# Fitting a minibinder to an amphi-Trp domain-containing protein

The site on this amphi-Trp domain-containing protein from Rhodobacterales poses a mixed chemical problem. A helix presents alanines and leucines beside lysines, a strand offers backbone hydrogen-bonding groups, and loops add both hydrophobic and acidic residues. A partner must displace water from this surface without stranding its polar groups.

Target sequence: MDHPDGKFLHESLQDRKSVKALLEALTKAIGKGELTLNDDDNALTLPLDKLLSLMIKADRTDGRCSVDIRLTWTEQASAAAKKTNPSVS

Starting binder, 83 residues: SVLLIIYANISAAELDAAEREARRFLRGIDVLSVRSGSAPLVNAEDDEGRPELFPRIRIEVADRATRRRAMRAGERWLRRRAQ

The two are predicted to dock like this:
């Protein structure tokens, strides 16, 4: 059974120690092959594929710094109902 | 309503003190609630196999303008803690 579609947004104030702890938890979840994101009202479960695309983008402009990290994948094609409509030729 | 959530790398024992500090830096800001506690955010386990919980302060406000004021106050508080 596929996991439901959904969206999850998290915005928070952090210090270096709390960001480190969060990223360590994300690392553990990725290693297990399933990421569940929770807040009080919402949850989203993302099963990871064996192959992932990683993008890291960083900027430093006039003393303002940012880092964007994007991890993308597609669930394996075992959800085949989306892609197996036969063509009649 | 909208949320401002503040994480600090603090123990559960520090949550009551952190909540009191939050109520102080939020004085003069019209907040709907201030709550502290430990809750999961990511499906991770500690070294003992228990769900990992993250101490945080959850601040509920009516609108984005109030959230911006509360966020600035929270940023000043976090900078003092980092020193």
């Amino acid at each position: 059974m596929d996991h439901p579609d959904g969206k999850f947004l998290h915005e928070s104030l952090q210090d270096r120690k709390s960001v480190k702890a969060l990223l360590e938890a994300l690392t553990k979840a990725i290693g297990k092959g399933e990421l569940t994101l929770n807040d009080d009202d919402n949850a989203l479960t993302l099963p990871l594929d064996k192959l992932l695309s990683l993008m890291i983008k960083a900027d430093r402009t006039d003393g303002r710094c940012s880092v964007d990290i994007r991890l993308t994948w597609t669930e394996q094609a075992s959800a085949a109902a989306k892609k197996t409509n036969p063509s009649v030729s | 309503s909208v949320l401002l959530i503040i994480y600090a790398n603090i123990s559960a024992a520090e949550l009551d003190a952190a909540e009191r500090e939050a109520r102080r830096f939020l004085r003069g800001i019209d907040v709907l609630s201030v709550r502290s506690g430990s809750a999961p955010l990511v499906n991770a386990e500690d070294d003992e196999g228990r769900p990992e919980l993250f101490p945080r302060i959850r601040i509920e406000v009516a609108d984005r303008a109030t959230r911006r004021r509360a966020m600035r106050a929270g940023e000043r508080w976090l900078r003092r803690r980092a020193q």

All structures and outcomes here are computed predictions, not measurements. Every mutation is in the binder, and each variant is compared with the parent sequence, the best design so far.

## 1. Phe54→Leu

Phe54, on the binder's third strand, rests against target Ala25. With leucine in its place, predicted binding worsens. No reliable bound arrangement emerges, but the smaller side chain plausibly covers the target helix less well than the ring. Phenylalanine stays.

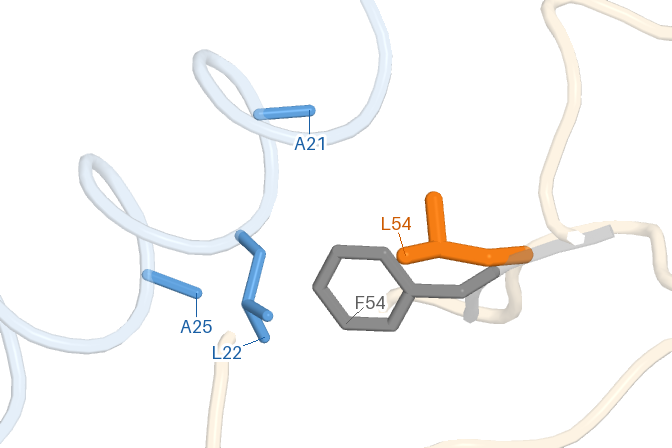
Phe54→Leu beside target Ala21, Leu22 and Ala25, with the old side chain gray, the new one orange and target residues blue. Throughout, dashed lines are the polar contacts of just the one model drawn; a bond that most other predictions lack is treated as absent in the text.

## 2. Ile5→Val and Glu52→Gln

Ile5, on the first strand, shares a backbone hydrogen bond with target Leu13, while loop residue Glu52 forms a salt bridge with target Lys28. Following both mutations, the target is expected to be bound about as well as by the parent sequence.

Val5 keeps the backbone bond, and Gln52 only grazes the target helix, suggesting that the salt bridge is dispensable. Neither mutation is carried forward.

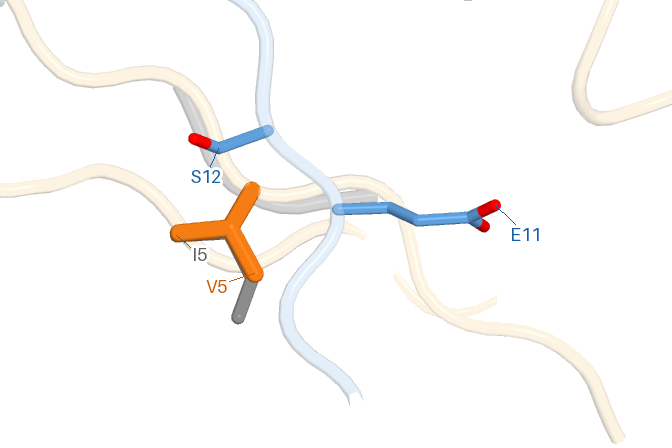
Ile5→Val near target Glu11 and Ser12.

## 3. Leu41→Ala and Val42→His

In a binder loop, Leu41 touches target His10 and Leu22 and pairs its backbone with target Asn38. Val42 lies against target Ala25 and Leu26. Modeling suggests that the mutated binder loses much of its affinity.

The complex cannot be placed reliably. Alanine may leave a gap, or histidine may crowd a nonpolar surface; both are discarded.

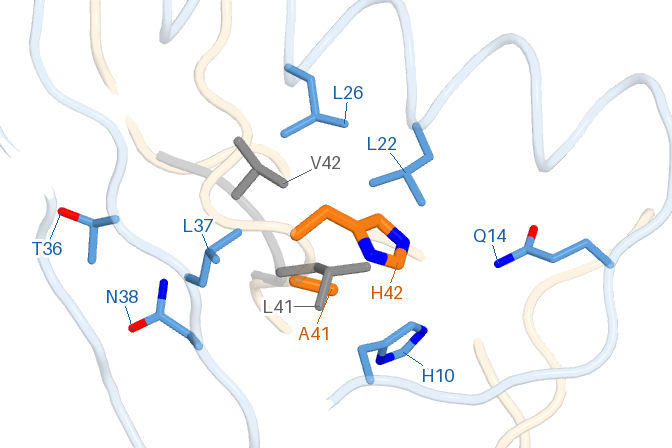
Leu41→Ala and Val42→His overlaid on the earlier pose, near target His10, Leu22, Leu26 and Asn38.

## 4. Glu45→Pro and Phe54→Pro

The loop backbone at Glu45 hydrogen-bonds to target Lys28, and Phe54 covers target Ala25. After both become proline, predicted affinity is far lower, with no dependable binding geometry. Proline restricts the backbone and lacks an amide hydrogen, so it could distort the loop or strand, besides removing the aromatic ring. The parent sequence stands.

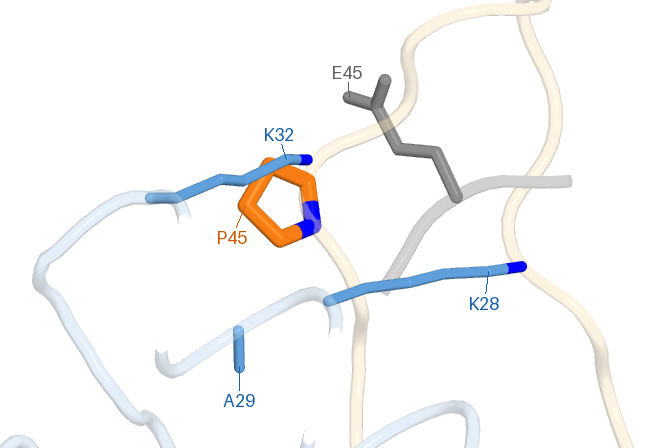
Glu45→Pro overlaid on the earlier pose, near target Lys28, Ala29 and Lys32.

## 5. Pro40→Arg and Met71→Arg

Loop residue Pro40 brushes target Asn38, while Met71, on the second helix, leans on target Leu13. In this variant, predicted recognition of the target is better.

Each arginine touches the same partner only lightly, so the contacts do not explain the gain, and neither can take sole credit. Both enter the parent sequence.

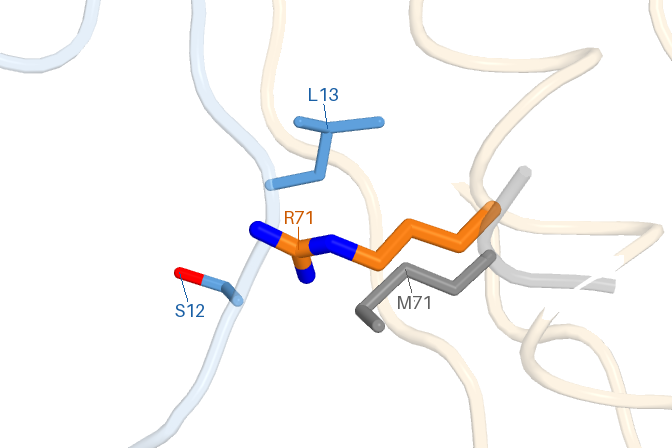
Met71→Arg beside target Ser12 and Leu13.

## 6. Asp46→Gly

Asp46 sits in a loop, in marginal contact with target Lys28. The consequence of placing glycine here is large: predicted binding worsens sharply.

No trustworthy complex is obtained. So faint a contact hardly explains the loss; perhaps aspartate helps shape the loop and flexible glycine loosens it. Asp46 is retained.

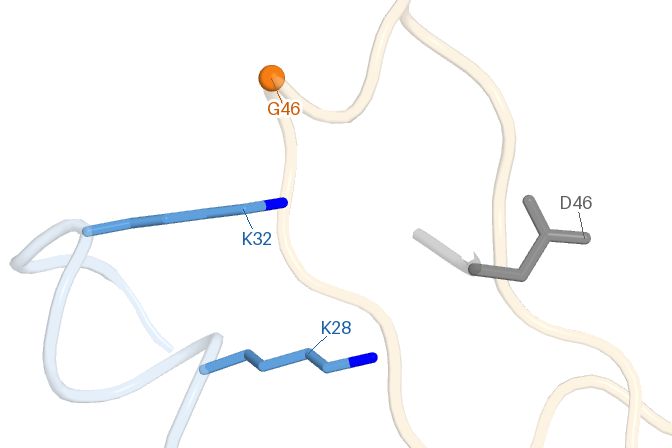
Asp46→Gly overlaid on the earlier pose, near target Lys28 and Lys32.

## 7. Val42→Lys and Glu75→Asn

Val42 contacts target Ala25 and Leu26, and Glu75, on the second helix, contacts target Leu13. Following these mutations, the target is predicted to be bound far more weakly.

The new contacts are uncertain. Burying lysine's charge among hydrophobic residues is a likely cost, although Asn75 may contribute. The pair is dropped.

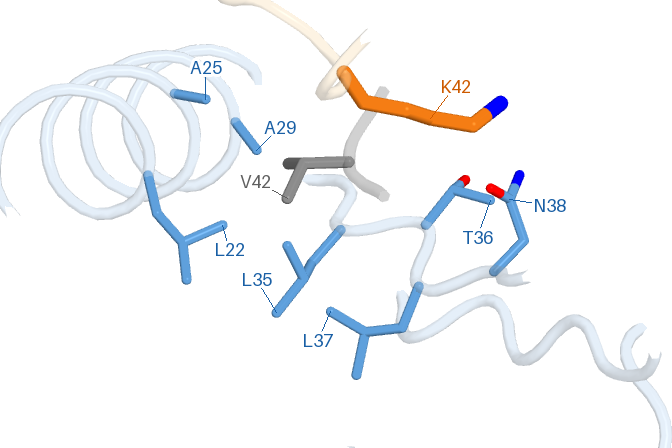
Val42→Lys among target Leu22, Ala25, Ala29, Leu35 and Leu37.

## 8. Leu41→Glu and Val42→Glu

Together, Leu41 and Val42 cover target His10, Leu22, Ala25 and Leu26. With two glutamates, modeling suggests a large loss of affinity and yields no convincing bound position. Carboxylates are costly to strip of water, and this largely nonpolar patch probably offers little in return. Neither is kept.

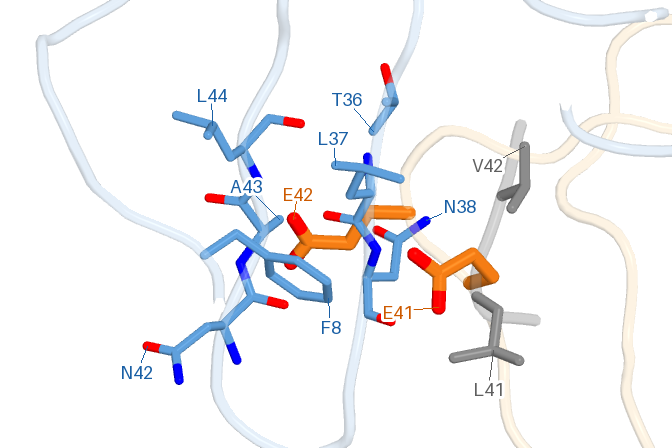
Leu41→Glu and Val42→Glu overlaid on the earlier pose, with target Phe8, Thr36, Leu37 and Asn38.

## 9. Ala8→Pro and Glu52→Arg

Loop residue Ala8 skims target Asp15 and Ser18, while Glu52 pairs with target Lys28. After the mutations, computed affinity is lower.

Pro8 just reaches target Asp15, and Arg52 grazes target Ala21. Binder Ala44 and Glu45 lose their contacts with target Lys28, and binder Asn43 loses a hydrogen bond to target Lys32. Since neutral Gln52 is tolerated, charge repulsion may be displacing the loop, though proline could also matter. The parent sequence is unchanged.

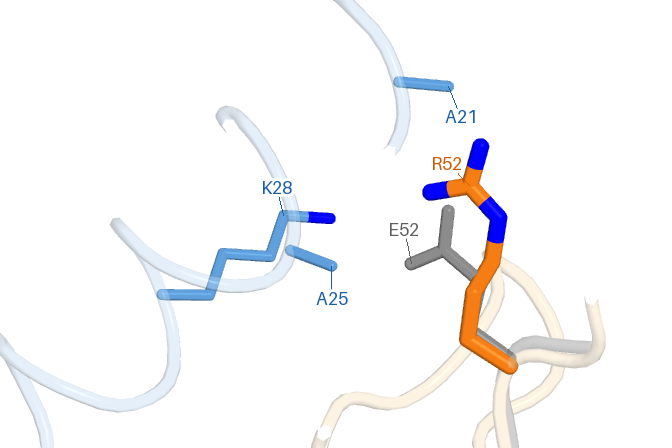
Glu52→Arg near target Ala21, Ala25 and Lys28.

## 10. Asn9→Gly and Glu75→Ala

Loop residue Asn9 touches target Lys17 and makes a backbone hydrogen bond to target Asp15; Glu75 lies against target Leu13. In this variant, modeled recognition is better.

Gly9 has no persistent contact, and Ala75 scarcely reaches target Leu13. Meanwhile, a backbone bond to that leucine passes from binder Ile5 to Leu4. The smaller residues may let the first strand settle differently, but their effects cannot be separated. Both are carried forward.

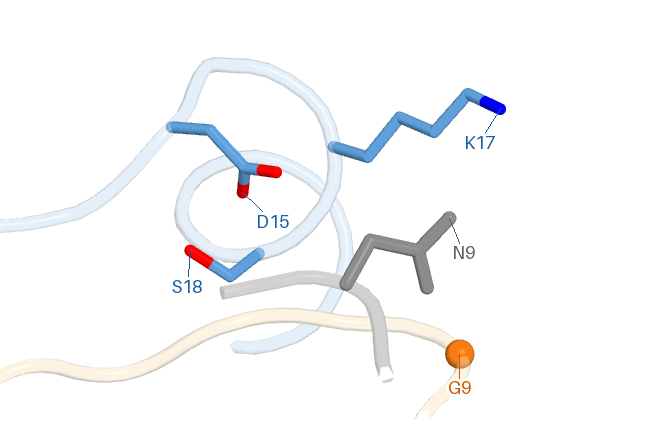
Asn9→Gly near target Asp15, Lys17 and Ser18.

## 11. Val42→Thr and Asn43→Arg

Val42 sits on target Ala25 and Leu26. Its loop neighbor Asn43 contacts target Leu35 and hydrogen-bonds to target Lys32 and the backbone of target Glu34 and Thr36. For this pair of mutations, predicted binding worsens greatly.

No reliable pose results. Threonine puts a hydroxyl on a nonpolar surface, and arginine is probably too long to reproduce asparagine's bonds. Either could be responsible, and neither is adopted.

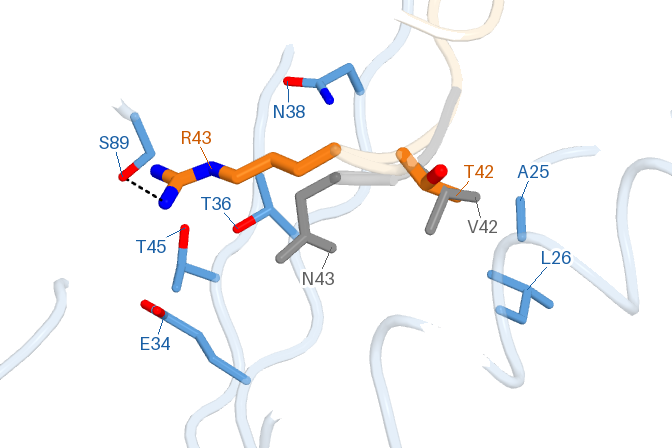
Val42→Thr and Asn43→Arg with target Ala25, Leu26, Glu34 and Thr36.

## 12. Leu41→Tyr

Leu41 nestles against target His10 and Leu22, its backbone bonded to target Asn38. Following this single mutation, the target is expected to be bound better than by the parent sequence.

Tyr41 keeps the same partners, so its broader ring may simply fill the space more fully. It joins the parent sequence.

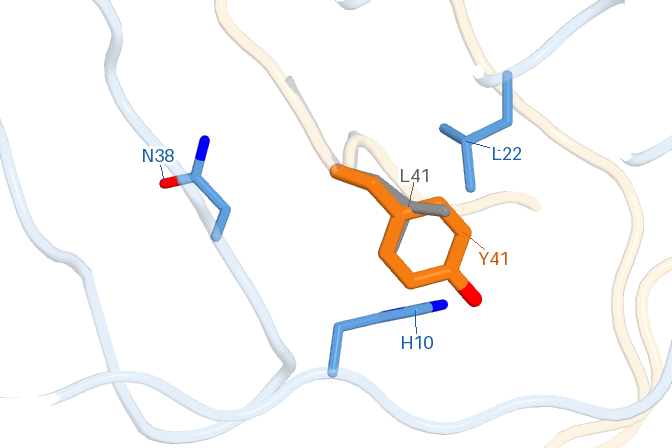
Leu41→Tyr beside target His10, Leu22 and Asn38.

## 13. Tyr7→Pro and Val42→Ile

Loop residue Tyr7 now only brushes target Ser18, while Val42 still covers target Ala25 and Leu26. Modeling suggests that the binder loses affinity upon these mutations.

Yet Pro7 contacts target Asp15, Lys17 and Ser18, and Ile42 adds target Leu22. A backbone bond to target Leu13 also moves from binder Leu4 to Leu3. Strand slippage or crowding by isoleucine may outweigh the added contacts. The variant is set aside.

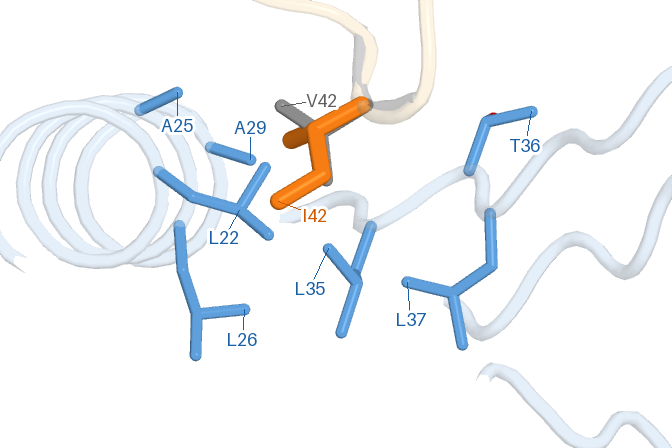
Val42→Ile among target Leu22, Ala25, Leu26, Leu35 and Leu37.

## 14. Leu4→Ile and Tyr41→Asn

Leu4, on the first strand, touches target Ser12 and pairs with the backbone of target Leu13. Tyr41 engages target His10, Leu22 and Asn38. After both mutations, predicted affinity is much lower.

Ile4 preserves its contacts, but the binder shifts. Asn41 hydrogen-bonds to target Gln14 and Ser18, giving up target His10 and Asn38, and binder Val42 leaves target Ala25 and Leu26. This points to the lost ring without isolating it. Leu4 and Tyr41 stay.

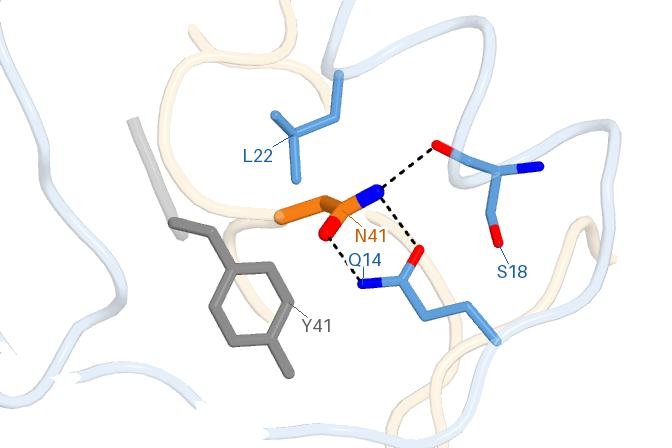
Tyr41→Asn near target Gln14, Ser18 and Leu22, with the old binder overlaid on the new pose.

## 15. Ala75→Val

Ala75 lies just within reach of target Leu13. With valine here, predicted binding holds about level.

Val75 meets that leucine more fully, while binder Val42 loses contact with target Leu26, so the changes may offset each other. Alanine remains.

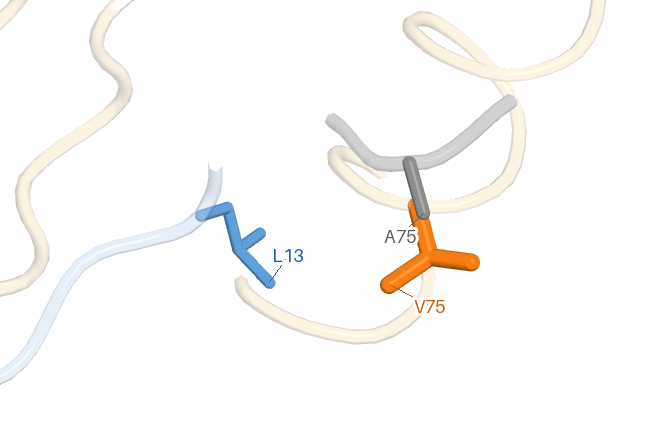
Ala75→Val beside target Leu13.

## 16. Val42→Ala and Glu52→Leu

Val42 rests on target Ala25 and Leu26, and Glu52 bridges to target Lys28. Following these mutations, the target is predicted to be bound far less well.

Both new residues make only glancing contacts, and binder Asn43 loses its bond to target Lys32. Given the earlier tolerance of Gln52, a cavity at position 42 is the likelier cause, though Leu52 is not cleared. Both are discarded.

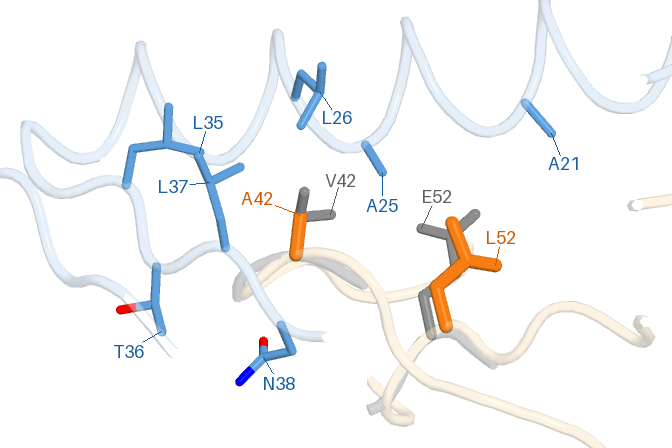
Val42→Ala and Glu52→Leu with target Ala21, Ala25, Leu26, Thr36 and Asn38.

## 17. Asn43→Trp and Glu52→Asp

Asn43's side chain hydrogen-bonds to the backbone of target Glu34 and Thr36, while Glu52 pairs with target Lys28. Modeling suggests a large loss of affinity upon these mutations.

Trp43 retains backbone pairing with target Thr36 but loses the other hydrogen bonds. The shorter Asp52 touches target Ala25 and forms no salt bridge. Loss of asparagine's amide probably matters more, although neither mutation is tested alone. The parent sequence stands.

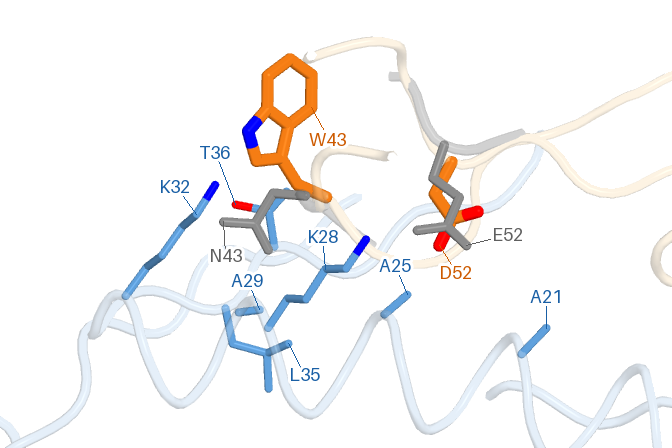
Asn43→Trp and Glu52→Asp with target Ala25, Lys28, Lys32, Leu35 and Thr36.

## What this target wants from a binder

The best design is variant 12, which carries Asn9→Gly, Pro40→Arg, Leu41→Tyr, Met71→Arg and Glu75→Ala. It is predicted to bind far better than the starting design, with a confidently modeled interface.

Final sequence: SVLLIIYAGISAAELDAAEREARRFLRGIDVLSVRSGSARYVNAEDDEGRPELFPRIRIEVADRATRRRARRAGARWLRRRAQ

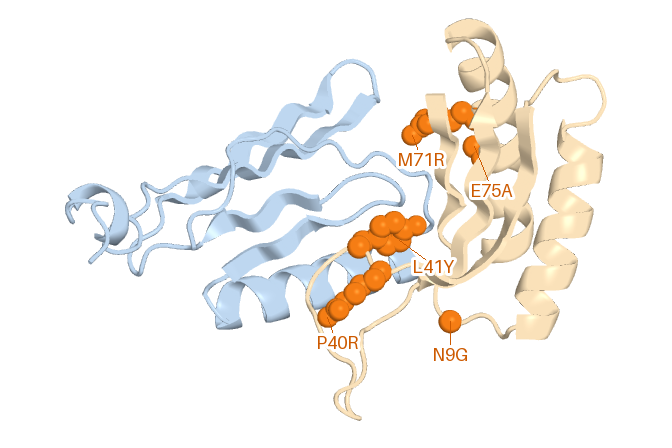
The final complex, with the target pale blue, the binder pale orange and side chains that differ from the start as orange spheres.

The predictions favor a closely fitted loop at binder positions 41 to 43. Position 41 prefers a large side chain against target His10 and Leu22, with tyrosine outperforming leucine. Position 42 appears to need a compact hydrophobe, valine, against target Ala25 and Leu26. Position 43 suits asparagine, whose amide bonds to the target strand. Every replacement at 42 or 43 fares worse, though always alongside another mutation. Nearby, the predictions favor aromatic Phe54 over leucine and Asp46 over glycine.

Around target Leu13, the binder's first strand supplies backbone pairing and its second helix supplies packing, with more freedom of side chain at positions 5, 71 and 75. Binder Arg56, Arg58 and Arg67 form salt bridges with the acidic target residues Asp40, Asp41 and Glu11, but their importance is untested.

The predictions argue against charged or undersized residues at binder positions 41 and 42, bulky replacements for Asn43 and, less certainly, new prolines at the interface or a positive charge at position 52. They favor preserving the central loop's fit over merely adding contacts.